Designing a minibinder against a stress-response A/B barrel protein

The binder covers a helical stretch of the target's surface and the edge of a neighboring strand. The target is a stress-response A/B barrel domain-containing protein from Alphaproteobacteria, and the binder is a 93-residue miniprotein that presents a sheet to it. Every structure and effect on binding described here comes from computation, not experiment.

Target sequence: MTVQHIVMLEFNDGVDEDTRMTSLRAVEGLKDKIDGIERIESGKDFSGRAGEFTHAVIVTMRDREVLSAYGPHPAHKEVQGLLGPVVKTLWVIDFEPS

Starting binder: MEYRPVLEVRDGDLLLDAWRGDDGSVLVFLYSLRDLVEVWVRLRRGPRGWEVVGSFQPRIRDRELEERFLRAFERNLPPEQAREIRRFFERFR

Computed backbone of the complex, before any changes:
């Protein structure tokens, strides 16, 4: 059963668009570094209904075992080091299709 | 710009990592291997002490899990940083 790892995020004030995109590209690059990620997509909200959040990331994982390996994975920790300085707030929902 | 590792601890099923940035800020990650839940906070030294200036997963619905995380911060981080993290999380209850 796949796991959907859904992220909504807000960048710090003053983070330019190039830095925002570089950070999101690093997140997307995890697909090639962590086995069992089926898809990663990210994008800017255009709805105007996301409150203070401006971007989203969707990670589709094969199963909960992939999620278990994802959290402590060295590549993920490296991306956390890139996001930490530039992200103000980030919220996550993890679910399996019901 | 660059974060350097300053702490890496396993506290039961909790993994805690901390980095220090060139600007003196501190980034702290905590991950539960049991619950598959991650939090991080970014702290900066301000005029009145440490303050949380960024966060990931600031609300943990499971109160028992949240308390386990807060106690892990208190066991492993400088007291003033852990105290500010607790105040921050309490604002989201």
């Amino acid at each position: 059963m796949t796991v959907q790892h859904i992220v909504m995020l807000e960048f710090n004030d003053g983070v330019d668009e190039d830095t925002r995109m570089t950070s999101l590209r690093a997140v997307e690059g995890l697909k090639d570094k962590i086995d069992g990620i089926e898809r990663i997509e990210s994008g800017k909200d255009f709805s105007g209904r996301a409150g203070e959040f401006t971007h989203a990331v969707i990670v589709t994982m094969r199963d909960r075992e992939v999620l278990s390996a994802y959290g402590p994975h060295p590549a993920h920790k490296e991306v956390q080091g890139l996001l930490g300085p530039v992200v103000k707030t980030l919220w996550v929902i993890d679910f399996e299709p019901s | 710009m660059e974060y350097r590792p300053v702490l890496e601890v396993r506290d039961g099923d909790l993994l805690l990592d901390a980095w220090r940035g060139d600007d003196g800020s501190v980034l702290v990650f905590l991950y539960s291997l049991r619950d598959l839940v991650e939090v991080w906070v970014r702290l900066r030294r301000g005029p009145r002490g440490w303050e949380v200036v960024g966060s990931f997963q600031p609300r943990i619905r499971d109160r028992e899990l949240e308390e386990r995380f807060l106690r892990a911060f208190e066991r492993n981080l400088p007291p003033e940083q852990a105290r500010e993290i607790r105040r921050f999380f309490e604002r989201f209850r």

The starting binder is the current lead until a mutant surpasses it, and mutations always belong to the binder. Leu15Glu replaces a strand 2 leucine resting on target Pro72. Predicted affinity stands about level with the current lead's, so the mutation is dropped. The glutamate forms a salt bridge with target Lys77, perhaps just offsetting the lost packing.

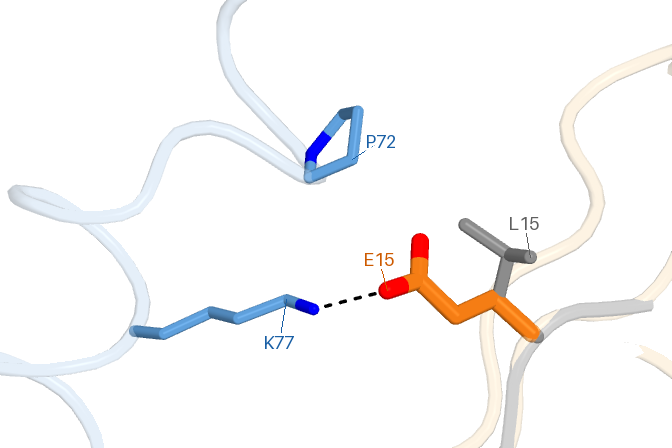
Leu15Glu, with the old side chain gray, the new one orange, and target Pro72 and Lys77 blue. These views use one predicted model apiece and draw its polar contacts as dashes; some don't hold up in repeat predictions, and the text doesn't count them.

Tyr3Val shrinks a strand 1 residue lying against target Pro85. The predicted outcome is essentially unchanged affinity, and Tyr3 stays. Valine meets target Gly81 instead, apparently an even trade.

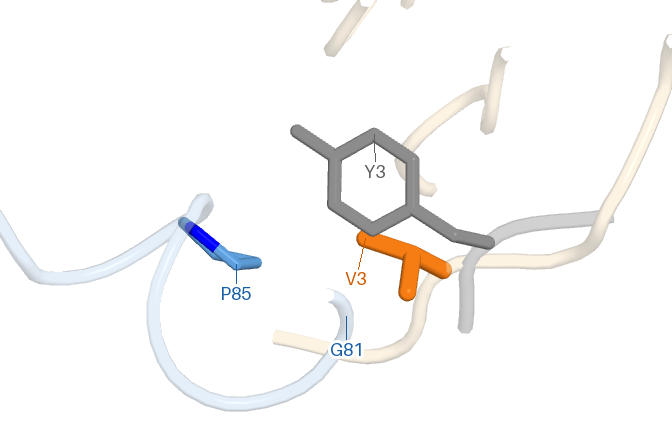
Tyr3Val with target Gly81 and Pro85.

Tyr31Trp/Trp40Tyr exchanges aromatics: Tyr31 on strand 3 covers target Gly71 and Pro72, while Trp40 on strand 4 covers target Gly84 and Val87. The model reports improved binding, making this the current lead. Trp31 additionally reaches target Leu67, and Tyr40 hydrogen-bonds to the backbone of target Gly84. Either the broader nonpolar contact or the new bond could be responsible.

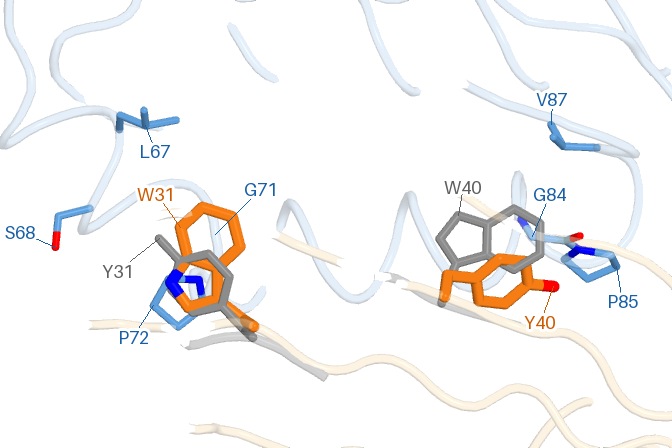
Tyr31Trp/Trp40Tyr with target Leu67, Gly71, Pro72, Gly84 and Val87.

Phe29Ser/Leu33Ile alters a strand 3 ring lying on target Gln80 and a loop residue grazing target Pro72. Put simply, the mutant is predicted to stick less tightly, and it is discarded. Serine scarcely reaches Gln80, isoleucine only brushes target Ser68, and binder Tyr40 loses target Gly84. Removing the ring probably leaves a gap.

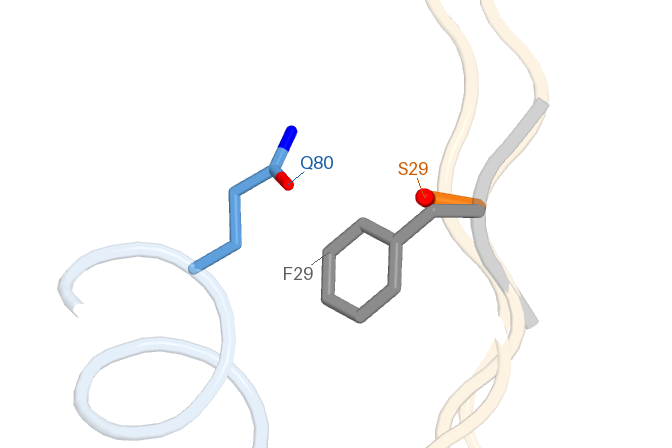
Phe29Ser with target Gln80.

Leu27Met changes a strand 3 residue touching target Pro85. It is flagged as a predicted affinity gain and joins the current lead. Methionine spans target Gly84 as well as Pro85. Glycine leaves the backbone exposed, and a flexible, unbranched chain may settle onto it more easily.

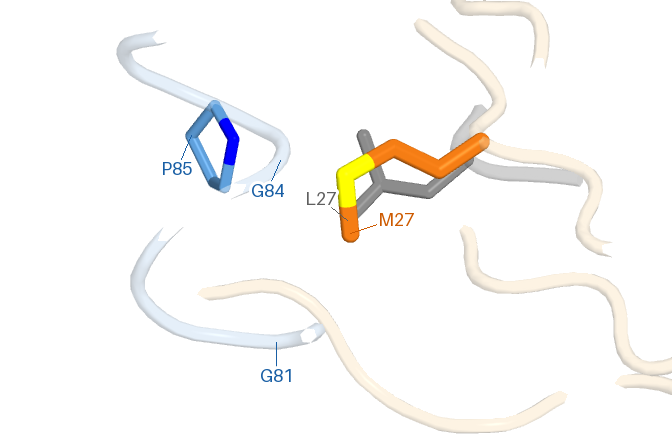
Leu27Met with target Gly81, Gly84 and Pro85.

Leu15Glu/Val37Thr/Gln81Leu/Phe92Arg revisits the leucine on target Pro72, alongside strand 4 and helix 2 positions that currently lack lasting target contact. Predicted affinity stands above the current lead's, and all four mutations carry forward. Glu15 again pairs with target Lys77, against which binder Asp17 now packs, while the other three still make no stable contact. Since Leu15Glu alone was neutral in an earlier background, the contacts leave this gain largely unexplained.

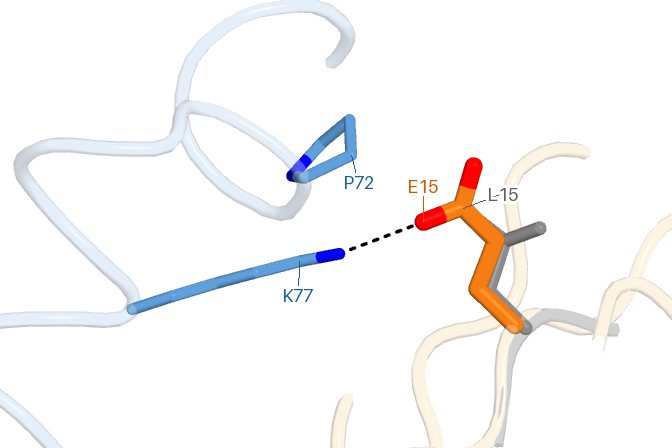
Leu15Glu with target Pro72 and Lys77.

Leu33Glu adds charge to a loop that skims target Ser68 and Pro72. The predicted outcome is little change in affinity, so Leu33 stays. Glutamate hydrogen-bonds to Ser68, but binder Trp31 slips off target Leu67, possibly cancelling the benefit.

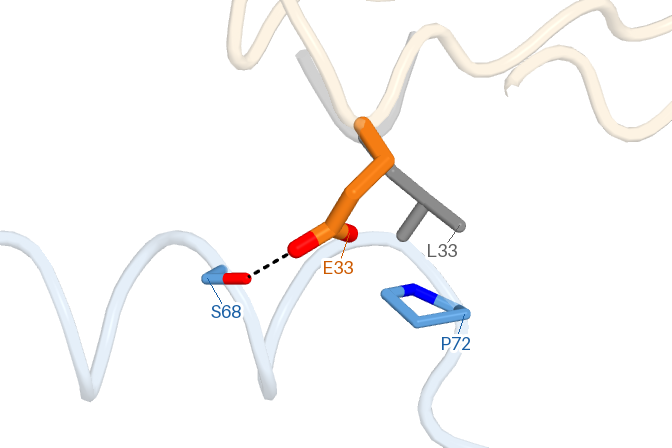
Leu33Glu with target Ser68 and Pro72.

Gly54Asn/Phe56Leu/Arg59Tyr/Arg83Asp centers on strand 5 and the following loop. Gly54 grazes target Val87 and Lys88, Phe56 sits on target Val87 and Leu90, Arg59 leans on target Trp91, and Arg83 has no lasting partner. The model reports greatly impaired binding, and the current lead stands. Asn54 bonds to the Val87 backbone and Tyr59 retains Trp91, but Leu56 loses Val87, and binder Glu15 and Arg42 release target Lys77 and Asn12, respectively. These scattered losses may add up.

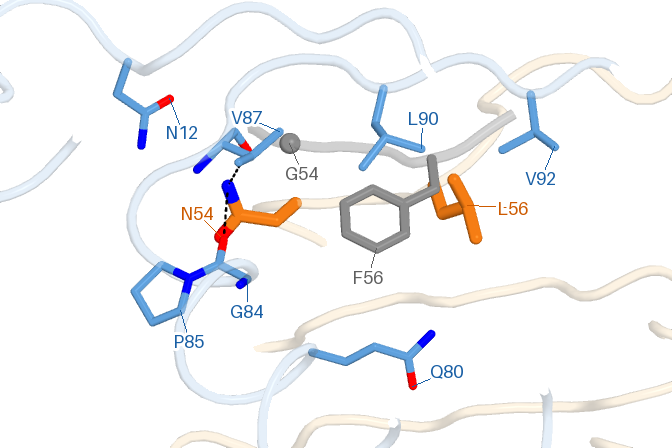
Gly54Asn/Phe56Leu with target Asn12, Val87 and Leu90.

Met27Tyr/Phe29Tyr/Trp31Thr/Val53His reworks the strand 3 residues covering target Leu67, Gly71, Pro72, Gln80, Gly84 and Pro85, plus a strand 5 valine near target Asn12 and Lys88. In short, this mutant is expected to stick far less tightly and is dropped. Tyr29 keeps Gln80 and His53 brushes Asn12, but Tyr27 loses Pro85 and Thr31 keeps none of the tryptophan's contacts. Lost nonpolar coverage is a likely cause.

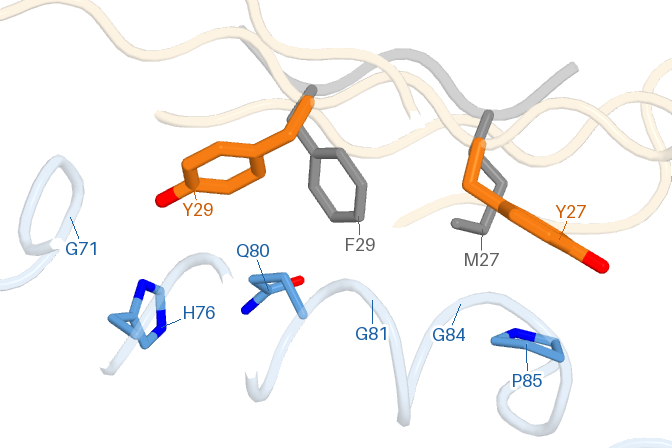
Met27Tyr/Phe29Tyr with target Gln80, Gly84 and Pro85.

Met27Tyr alone replaces the methionine over target Gly84 and Pro85. It is flagged as a large predicted affinity loss, so Met27 stays. Tyrosine gains packing and a backbone hydrogen bond at target Gln80, yet leaves Pro85, and binder Arg42 loses its bond to target Val87. A rigid ring seems to fit poorly here.

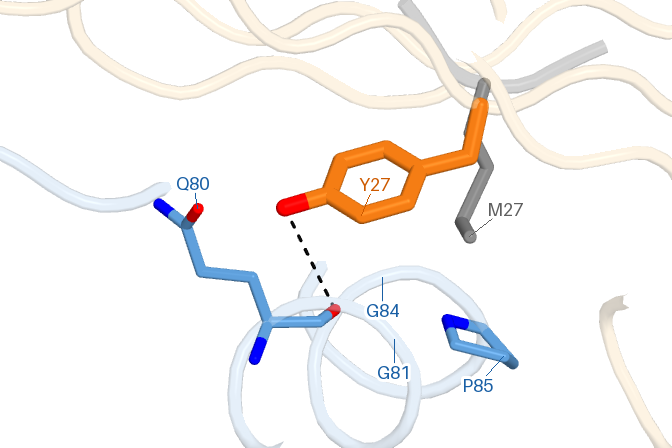
Met27Tyr with target Gln80, Gly84 and Pro85.

Trp19Gln removes a strand 2 ring lying over target Gly81. Predicted affinity falls below the current lead's, and Trp19 is retained. Glutamine finds no stable contact, and binder Glu8 loses its salt bridge to target Lys77. The broad ring probably covers the glycine in a way that a slim polar chain cannot.

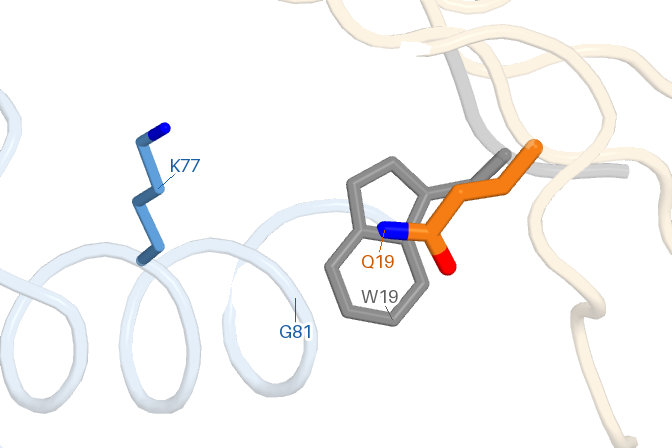
Trp19Gln with target Lys77 and Gly81.

Arg42Lys changes a strand 4 residue that hydrogen-bonds to target Asn12 and the backbone of target Gly84 and Val87 while resting on Pro85. The predicted outcome is a loss of affinity, so Arg42 stays. Lysine merely brushes Gly84 and Pro85. Because the charge is preserved, arginine's reach and forked array of hydrogen-bond donors appear to be what matter.

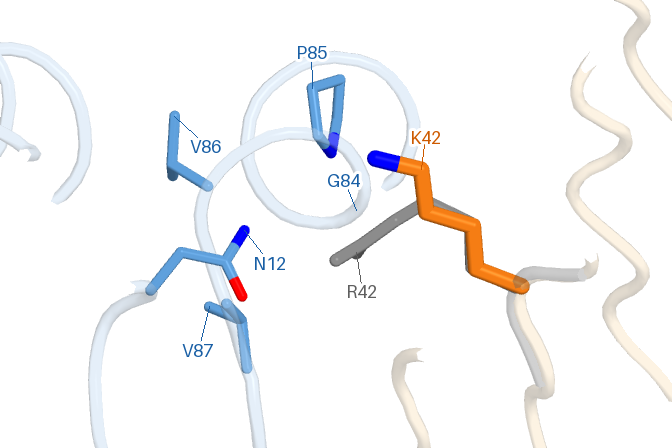
Arg42Lys with target Asn12, Gly84, Pro85 and Val87.

Glu8Asp/Leu36Tyr/Arg42Met/Pro58Phe alters that arginine, the strand 1 partner of target Lys77, a strand 4 leucine on target Leu67 and Ser68, and a loop proline on target Thr89 and Trp91. Modelled binding is severely impaired, and the mutant is set aside. Asp8 and Tyr36 keep their partners, but Met42 retains only target Pro85 and Phe58 only Trp91. Losing the arginine's bonds, and binder Ser55's backbone bond to target Leu90, plausibly contributes.

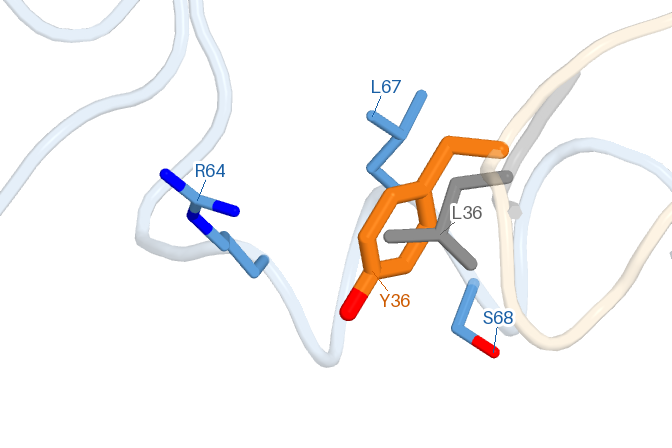
Leu36Tyr with target Arg64, Leu67 and Ser68.

Asp17Thr/Leu36Phe/Val53Phe/Phe56Leu changes a strand 2 aspartate paired with target Lys77, the leucine on target Leu67 and Ser68, the peripheral valine, and the ring on target Val87 and Leu90. Put simply, the binder is predicted to hold much less tightly, and nothing is kept. Phe36 adds target Arg64 and Phe53 remains peripheral, while Leu56 trades Val87 for target Val92. The missing salt bridge at Thr17 may matter, as may binder Arg42's lost bonds to target Asn12 and Val87.

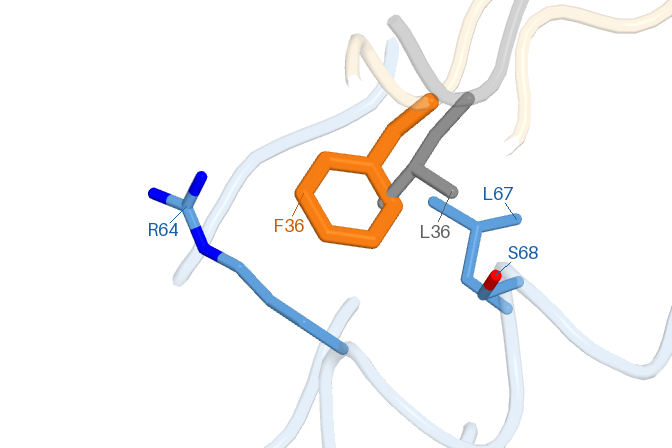
Leu36Phe with target Arg64, Leu67 and Ser68.

Tyr3Lys/Glu8Arg/Leu33Gln/Gln57Glu involves the strand 1 partners of target Pro85 and Lys77, the loop near target Ser68, and a loop glutamine engaging target Leu90, Trp91 and Val92. The model flags a large affinity loss, and the current lead remains. Gln33 hydrogen-bonds to Ser68, but Lys3 loses contact, Glu57 keeps only its backbone bond to Leu90, and Arg8 sits near Lys77. Charge repulsion probably compounds the lost contacts.

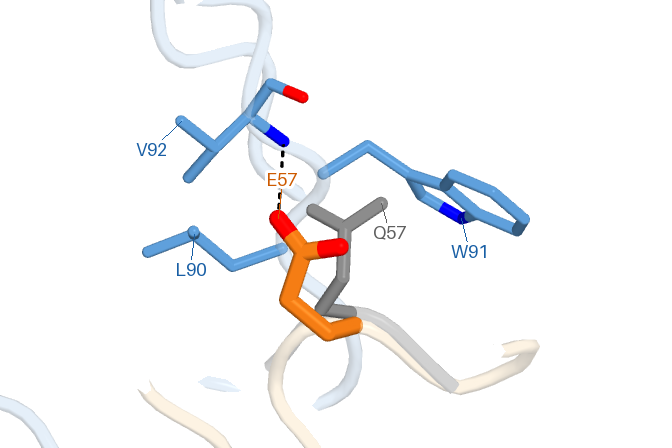
Gln57Glu with target Leu90, Trp91 and Val92.

Glu38Asn/Phe56Trp shortens a strand 4 residue hydrogen-bonded to target Gln80 and enlarges the ring on target Val87 and Leu90. Predicted affinity stands far below the current lead's, so both are dropped. Tryptophan adds contact with target Gln80 and Leu83, but Asn38 loses the hydrogen bond and binder Arg42 releases target Asn12 and Val87. Extra bulk apparently cannot replace those polar contacts.

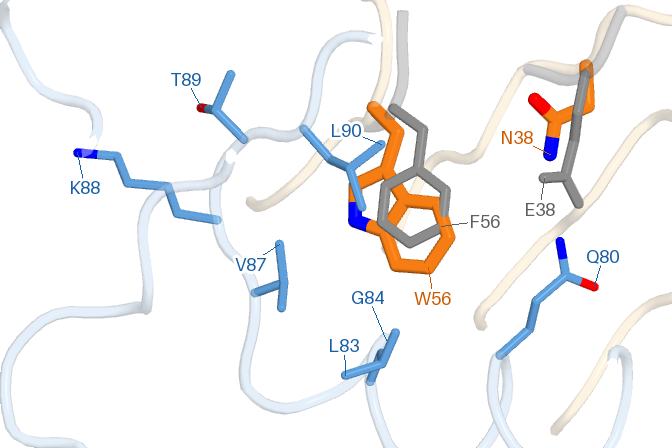
Glu38Asn/Phe56Trp with target Gln80, Leu83, Val87 and Leu90.

Ser55Tyr changes a strand 5 residue whose backbone pairs with target Lys88 and Leu90. The predicted outcome is a steep loss of affinity, and Ser55 stays. The pairing survives and tyrosine engages target Thr89, but binder Phe56, Pro58 and Arg59 lose target Val87, Thr89 and Trp91, respectively. The ring may crowd its neighbors out of position.

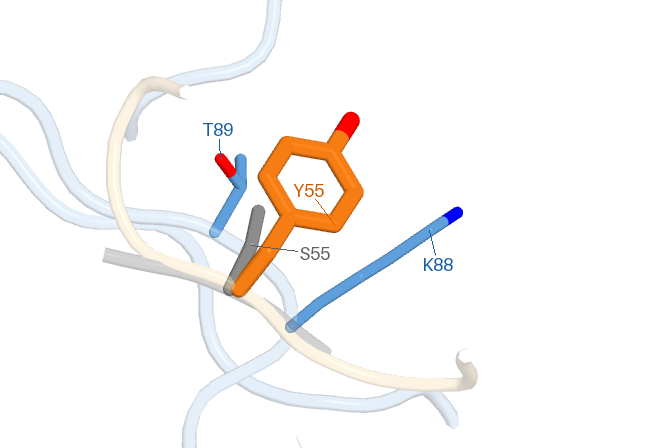
Ser55Tyr with target Lys88 and Thr89.

Arg42Gln/Pro58Met replaces the arginine bonded to target Asn12, Gly84 and Val87 and the proline on target Thr89 and Trp91. The model reports much weaker binding, and neither mutation is kept. Both new side chains only graze the target, and binder Glu8 and Glu15 lose target Lys77, suggesting a wider loosening of the interface.

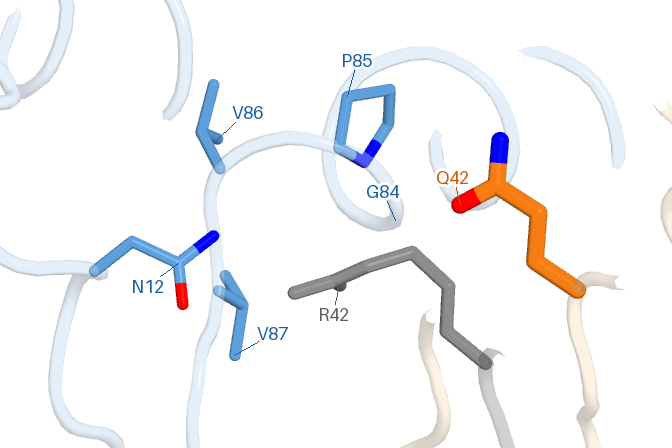
Arg42Gln with target Asn12, Gly84, Pro85 and Val87.

Glu15Leu/Met27Glu/Leu33Met/Arg59Glu changes the partner of target Lys77, the methionine over target Gly84 and Pro85, the loop near target Ser68, and the arginine on target Trp91. In plain terms, the mutant is expected to stick far less tightly, and it is discarded. Leu15 returns to target Pro72, Met33 brushes Ser68 and Glu59 keeps Trp91, but Glu27 hardly engages, and binder Tyr40, Arg42 and Ser55 lose hydrogen bonds. A carboxylate probably suits the glycine-proline patch poorly, though its effect is not isolated.

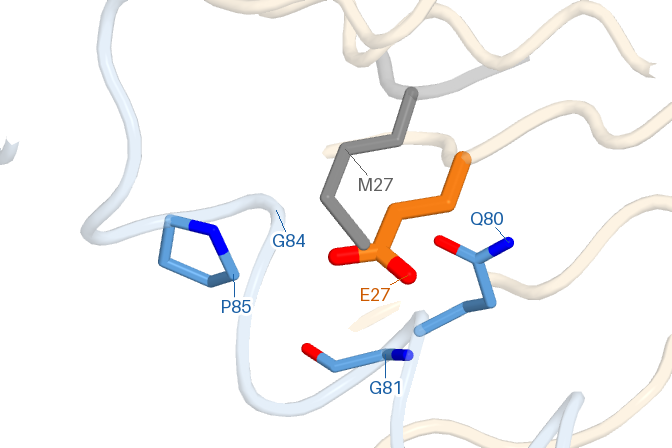
Met27Glu with target Gln80, Gly81, Gly84 and Pro85.

The best design overall is Leu15Glu/Leu27Met/Tyr31Trp/Val37Thr/Trp40Tyr/Gln81Leu/Phe92Arg. It is predicted to bind far better than the start, with a confidently modelled interface.

Final binder: MEYRPVLEVRDGDLELDAWRGDDGSVMVFLWSLRDLTEVYVRLRRGPRGWEVVGSFQPRIRDRELEERFLRAFERNLPPELAREIRRFFERRR

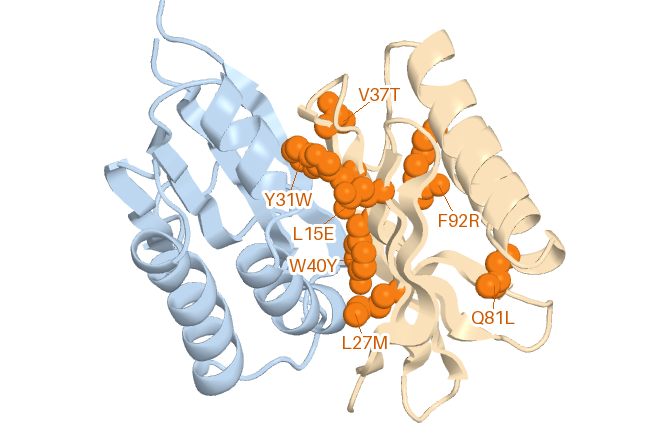
The final complex, with the target pale blue, the binder pale orange, and side chains that differ from the start as orange spheres.

Over the target's helices, the predictions favor fitted nonpolar coverage: flexible Met27 on target Gly84 and Pro85, Trp19 on target Gly81 and, judging from combined mutations, Phe29 on target Gln80 and Trp31 on target Leu67, Gly71 and Pro72. They favor arginine at binder position 42 for bonding to target Asn12 and the nearby backbone, supported by hydrogen bonds from binder Glu38 and Tyr40, with acidic residues at binder positions 8, 15 and 17 around target Lys77. Along the target's strand, they favor backbone pairing through a small Ser55 and through Gln57, with binder Phe56 and Pro58 packed alongside.

The clearest things to avoid are tyrosine at binder positions 27 or 55 and the loss of Arg42 or Trp19. Positive charge beside target Lys77 and negative charge over target Gly84 and Pro85 are also suspect. In these predictions, a new contact seldom pays when it displaces those already in place.